Mutating a nanobody against a DUF2218 domain-containing protein

The nanobody covered a patch of β-strands and adjoining loops on its target, a DUF2218 domain-containing protein. This surface mixed hydrophobic side chains with threonines and acidic residues. All structures and outcomes described here were predicted by computer, and none was measured in an experiment.

Target sequence: MPLSRAEIATPSGERLMSRLCQHWAHKFDVEQSEQQATITFEAGTCLMYAEPERLLVSIETLEEEHLDQLEGVVESHLVRMAKDEPLEIVWEN

Starting nanobody sequence: EVQLVESGGGLVQAGESLRLSCAASGSIAGFTMVGWYRQPPGKQREGVAAIMPKNKEIYAESVKGRFAISKANAKNTVYLQMNSLRPEDTAVYYCKVLRFFRRYWGQGTQVTVSS

Residues are numbered sequentially along each chain, without an antibody numbering scheme. In the starting model, the binder's CDR3 lay over the target's L47, Y49, L56 and S58, while CDR2 reached toward D29, T40, E42 and L62. Framework residues met the target's N-terminus and E60. Each mutant was built on the best design so far, called the baseline, and compared with it.

The first mutant combined K56G, I58V and Y59F in CDR2 with F101L in CDR3 and gave a large predicted loss. Binder K56 had hydrogen-bonded to the backbone of the target's F41 and E42, and binder F101 had rested on the target's L47, M48, Y49, L56 and S58. Glycine and leucine offered less to those sites, but no reliable complex emerged, and no single mutation could be blamed.

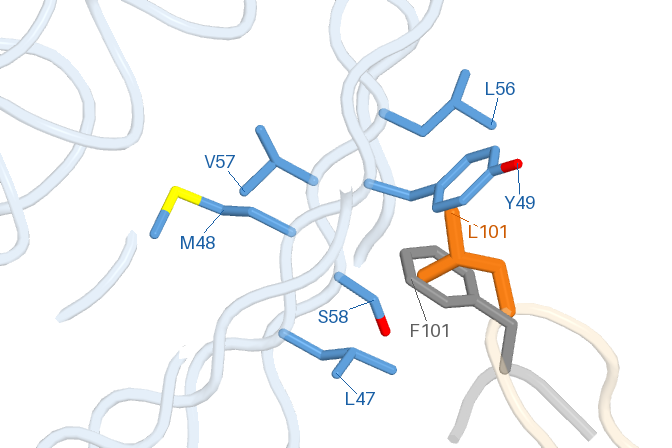
F101L beside target L47, Y49, L56 and S58, with the old side chain in gray, the new one in orange and target residues in blue. The close-ups each come from a single predicted structure, whose polar contacts are dashed; a bond that most other predictions lack is treated as absent in the text.

R103I, in CDR3, was strongly disfavored by the calculation. The arginine had touched the target's L3, hydrogen-bonded to S58 and formed a salt bridge with E60, although it also lay near the like charge of R5. Isoleucine could supply neither polar interaction, which may explain why the model found no convincing way to dock it.

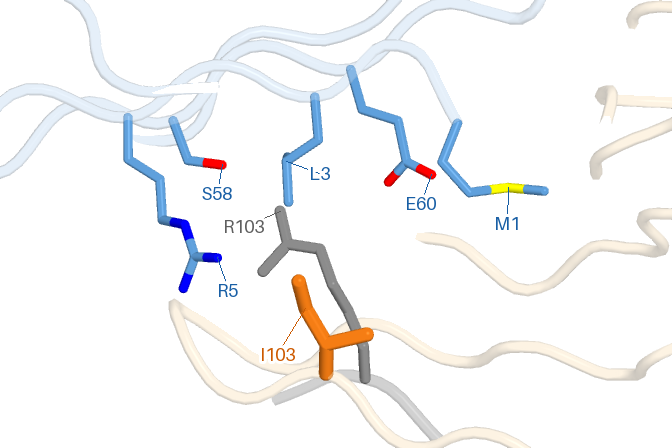
R103I with target L3, R5, S58 and E60.

Tested alone, the CDR2 mutation I58V was predicted to be severely damaging. The isoleucine had leaned against the target's L62. Valine is only one carbon smaller, yet the binding mode became uncertain, suggesting that this hydrophobic contact needed the longer side chain.

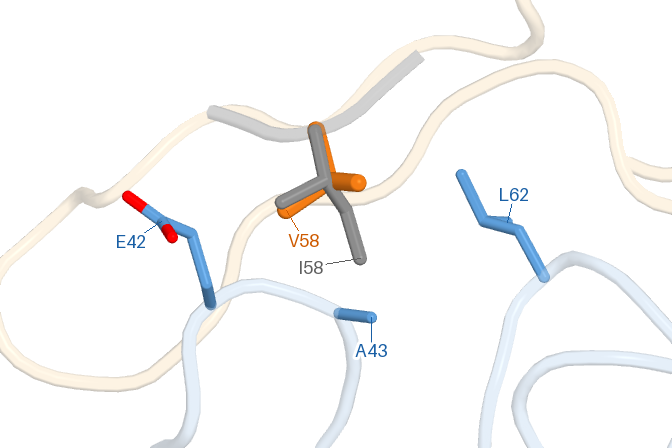
I58V near target E42, A43 and L62.

Pairing F100L with R103Y in CDR3 brought a large predicted loss. Binder F100 had covered the target's Q36, L47 and Y49, so this mutant gave up an aromatic ring there as well as the charge facing target E60. Without a dependable structure, the two effects could not be separated.

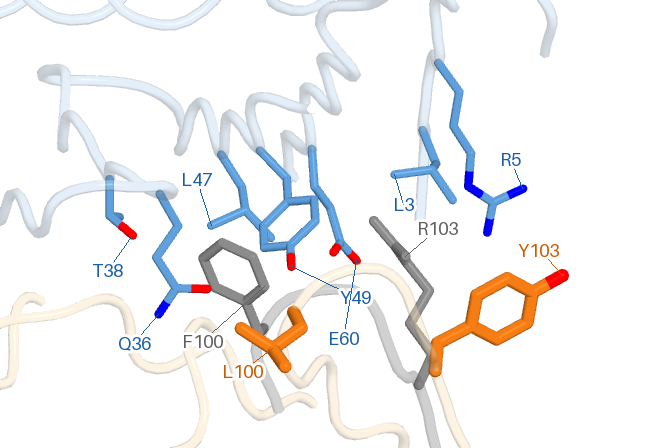
R103Y and F100L with target L3, R5, Q36, L47, Y49 and E60.

The calculation heavily disfavored the combination of P53E and Y59V in CDR2 with L98F and F101Y in CDR3. Binder P53 had contacted the target's T40, and both L98 and F101 had contacted its L47. The mutations brought an acid toward an acidic region and added bulk around L47. Either might have hurt, but the complex was too uncertain to tell.

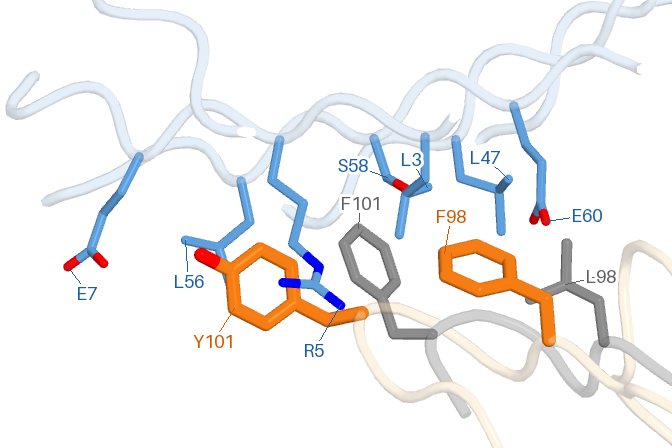
F101Y and L98F with target L47, L56, S58 and E60.

P53D on its own also produced a large predicted loss. The CDR2 proline had sat against the target's T40, close to D29 and E31. No trustworthy placement was found for the mutant. Repulsion between the new aspartate and those acids was a plausible cause, as was the loss of proline's restraint on the loop.

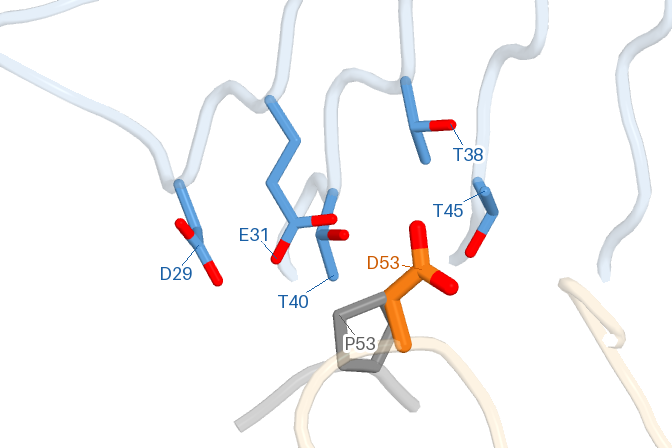
P53D near target D29, E31 and T40.

The CDR3 double mutant F100M and F101L was predicted to be very damaging. The phenylalanines had together covered the target's strands around L47, Y49 and L56. Their replacements were still hydrophobic, but the nanobody no longer settled into a credible position, hinting that at least one broad, flat ring mattered. The starting design remained the baseline.

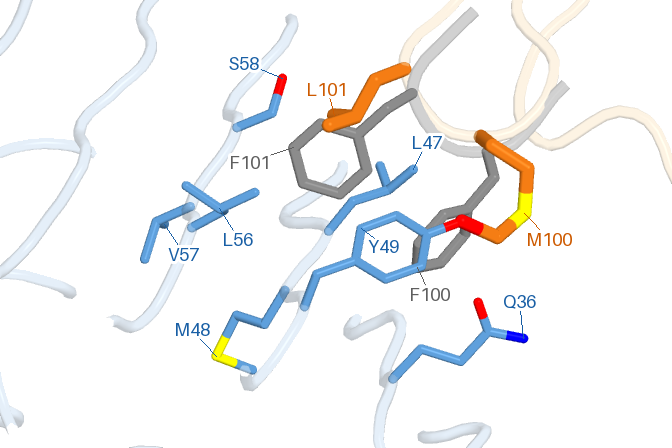
F101L and F100M over target Q36, L47, Y49 and L56.

Y59E, in CDR2, gave a predicted gain and became the baseline. The tyrosine had only grazed the target's L62, and the glutamate made similarly faint contact with L62 and E63. Elsewhere, binder P53 eased away from target T40 and binder K96 from target M1. These contacts did not explain the improvement.

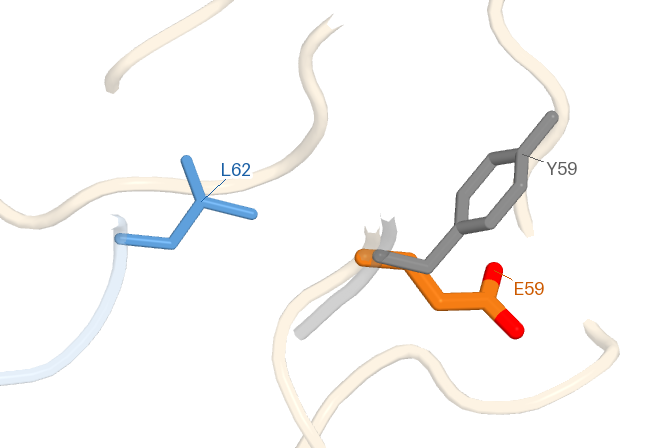
Y59E near target L62.

On this baseline, R103Y alone was disfavored by the calculation. The CDR3 arginine had touched the target's L3 and sat near R5. Tyrosine packed against both and removed the like-charge pairing, but binder F100 lost contact with target L47. That shift, or the removal of positive charge from the vicinity of target E60, may have outweighed the benefit.

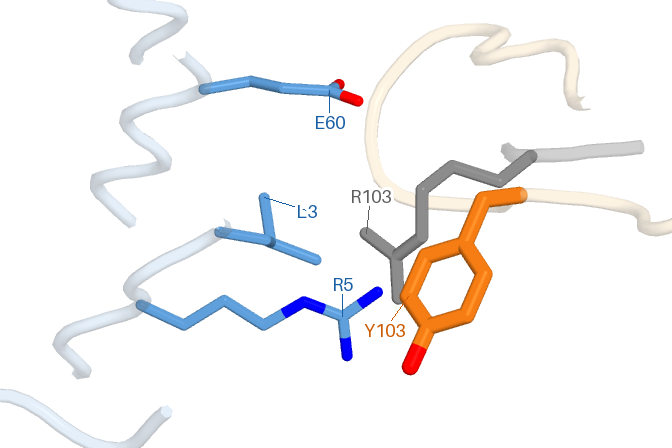
R103Y with target L3, R5 and E60.

E59F was predicted to be advantageous and was carried forward. Like the glutamate, the phenylalanine merely brushed the target's L62 and E63. Binder K96 regained its contact with target M1, while binder L98 drew back from target L47. With so little direct contact at this CDR2 position, any benefit was probably indirect.

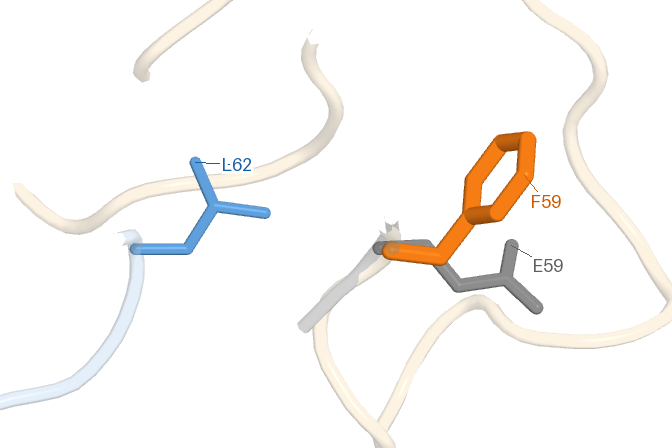
E59F near target L62.

A mutant carrying F59I in CDR2 and L98I, F101Y and R103K in CDR3 showed a large predicted loss. Binder F59 and L98 had been marginal contacts, but F101 had been seated on the target's strands and R103 had engaged its S58 and E60. Each mutation looked fairly conservative, yet together they left no dependable model from which to identify the cause.

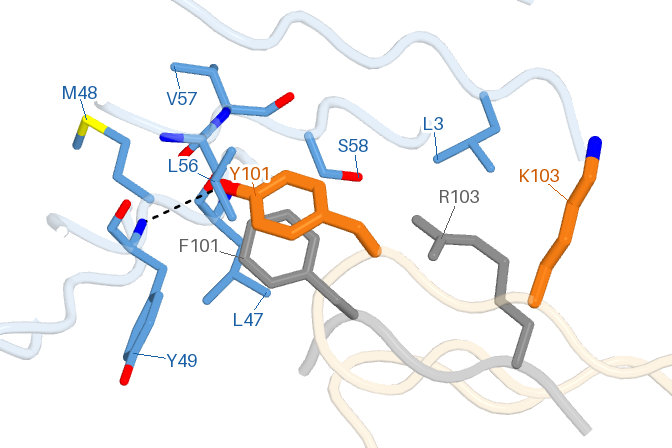
F101Y and R103K with target L3, L47, Y49, L56 and S58.

F59L alone was strongly disfavored. The CDR2 phenylalanine had hardly reached the target's L62 and E63, yet with leucine the docking became unreliable. Because tyrosine, glutamate and phenylalanine had all supported a complex, neither hydrophobicity nor aromaticity offered a simple rule, and the result went unexplained.

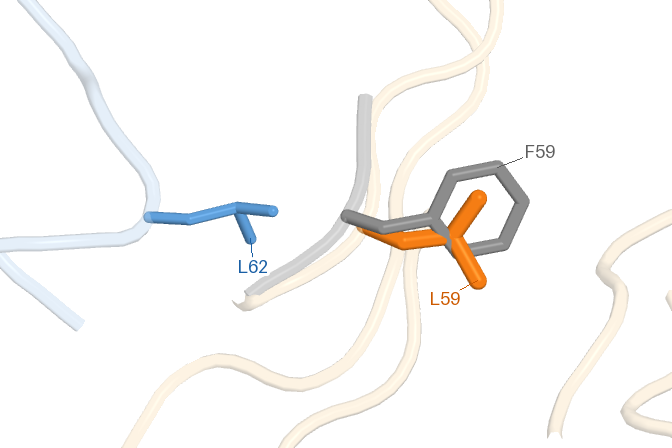
F59L near target L62.

M52L, in CDR2, was predicted to be tolerated, with essentially no change. Leucine lay against the target's T40 and G44 just as methionine had, so this spot appeared to accept either medium-sized nonpolar side chain. The baseline kept its methionine.

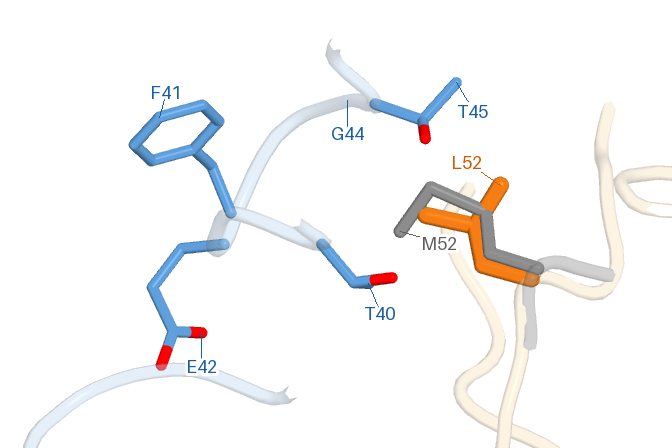
M52L with target T40, G44 and T45.

The CDR3 mutation L98R was favored by the calculation and entered the baseline. Leucine had only skimmed the target's T45, L47 and E60. Arginine packed against L47, hydrogen-bonded to S58 and formed a salt bridge with E60. Its long aliphatic stem and charged tip seemed well matched to a site where a hydrophobic residue adjoined an acid. Binder I58 also gained contact with target A43, while binder K96 left target M1.

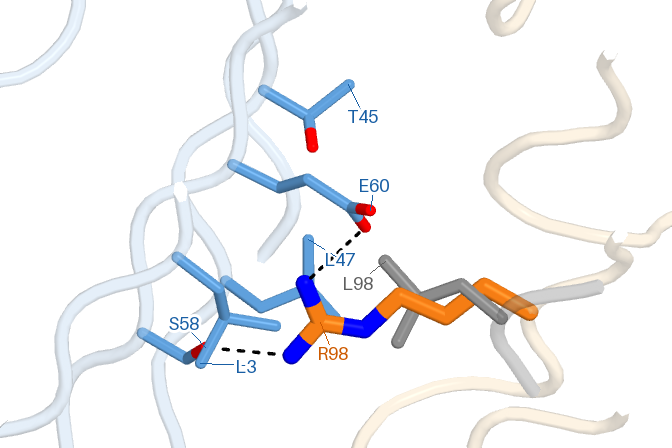
L98R with target L47, S58 and E60.

Introducing R98P and F101P into CDR3 caused a large predicted loss. Proline could reproduce neither the arginine's bonds to the target's S58 and E60 nor the phenylalanine's broad cover of L47, Y49 and L56. The prolines may also have distorted the loop, although the model was too uncertain to show this.

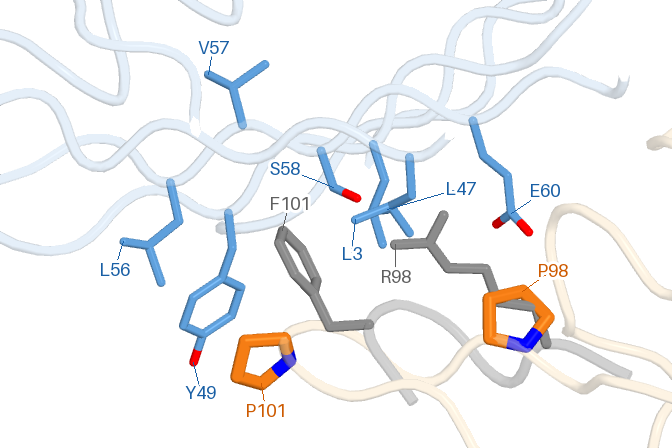
F101P and R98P with target L47, Y49, L56, S58 and E60.

The next mutant joined T32I in CDR1, P53R and E57I in CDR2, and R103Y in CDR3, and it gave a predicted gain. Binder I32 packed against the target's T38, T45 and L47, which threonine had scarcely reached. Binder R53 replaced a loosely contacting proline and formed a salt bridge with target E31, in keeping with the earlier loss from aspartate. Binder position 57 had no stable contact before or after, and Y103 only brushed target R5, whereas the arginine had rested on M1 and L3.

R103Y had been disfavored alone. It may have become affordable because binder R98 now engaged target S58 and E60, or the accompanying mutations may have masked its cost. None could be credited individually, and all four passed into the baseline.

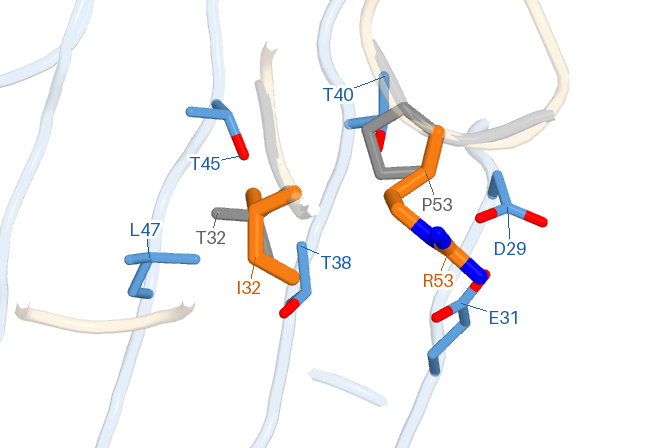
P53R and T32I with target D29, E31, T38, T45 and L47.

V34L in CDR1 together with R98L in CDR3 was predicted to be highly damaging. Binder position 34 made no stable target contact in either form. Leucine at 98 still touched the target's L47 but gave up the bonds to S58 and E60. Binder Y103 picked up a hydrogen bond to S58, while binder R53 lost its packing against target E31. The result agreed with the earlier benefit of R98, although V34L may have contributed.

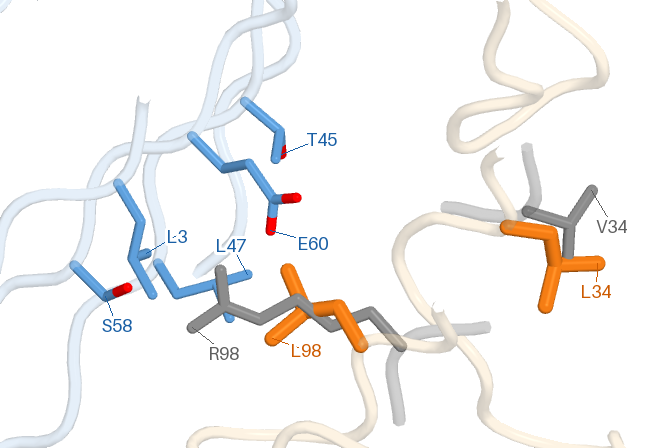
R98L and V34L with target L47, S58 and E60.

A large predicted loss followed K56Y in CDR2. The lysine had lain along the target's T40 and E42 and formed a salt bridge with E42, whereas tyrosine retained only T40. Binder K96 also lost contact with target M1, and binder F101 with target V57. The acidic loop apparently preferred a flexible, positive partner.

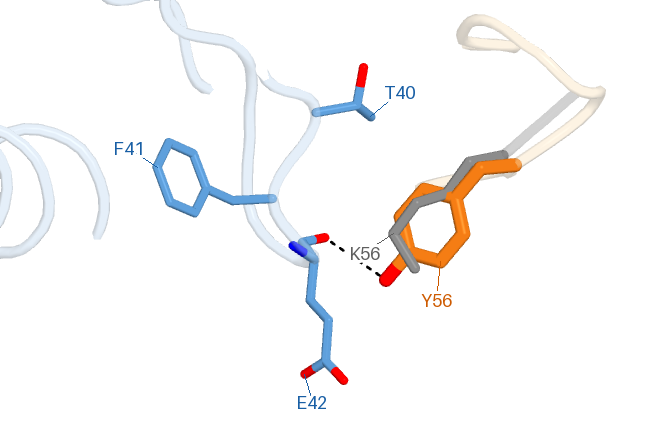
K56Y with target T40, F41 and E42.

F31M in CDR1 combined with R102Q in CDR3 was predicted to be advantageous and became the baseline. Neither position touched the target consistently, before or after. A backbone hydrogen bond appeared between the binder's framework G47 and the target's L62, which might reflect a small change in seating, but the contacts did not reveal which mutation helped.

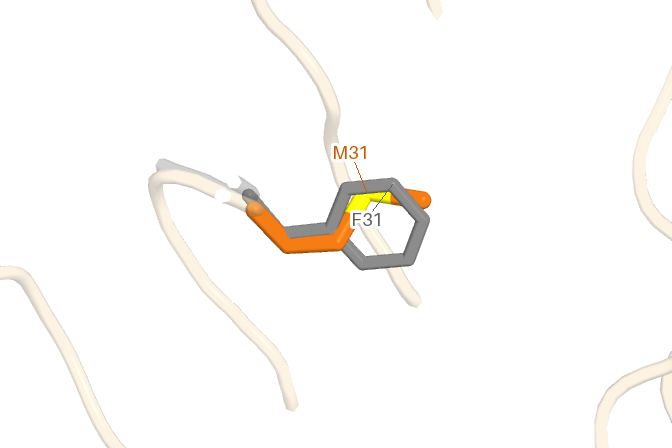
F31M, with no target residue close enough to be drawn.

This mutant was the best design overall, with a confidently modelled interface and a large predicted gain over the start. It carried F31M, T32I, P53R, E57I, Y59F, L98R, R102Q and R103Y.

Final nanobody sequence: EVQLVESGGGLVQAGESLRLSCAASGSIAGMIMVGWYRQPPGKQREGVAAIMRKNKIIFAESVKGRFAISKANAKNTVYLQMNSLRPEDTAVYYCKVRRFFQYYWGQGTQVTVSS

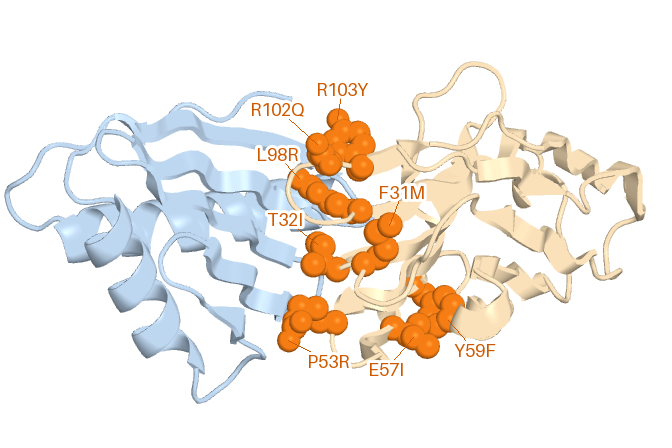
The final complex, with the target in pale blue, the binder in pale orange and the side chains that differ from the start as orange spheres.

The predictions favored a binder that covered the target's hydrophobic residues and met the surrounding acids with positive charge. Arginine at binder position 98 suited target L47, S58 and E60, and lysine at 56 suited target E42. Binder R53 and K54 paired with target D29 and E31, although neither was tested alone. For packing, the predictions favored isoleucine at binder position 58 against target L62 and accepted methionine or leucine at 52. The best design also placed I32, F100 and F101 around target L47, with the rings extending to Y49 and L56, though these positions were only ever changed in combination. Its framework Y37 and W105 rested on the target's N-terminus.

The calculations argued against an acid at binder position 53, tyrosine at 56, valine at 58 and leucine at 59, where phenylalanine did best for unclear reasons. Every mutant that replaced F100 or F101 was strongly disfavored. So, to varying degrees, was every mutant that removed R103 before R98 was in place, suggesting that a binder should keep an arginine within reach of the target's S58 and E60.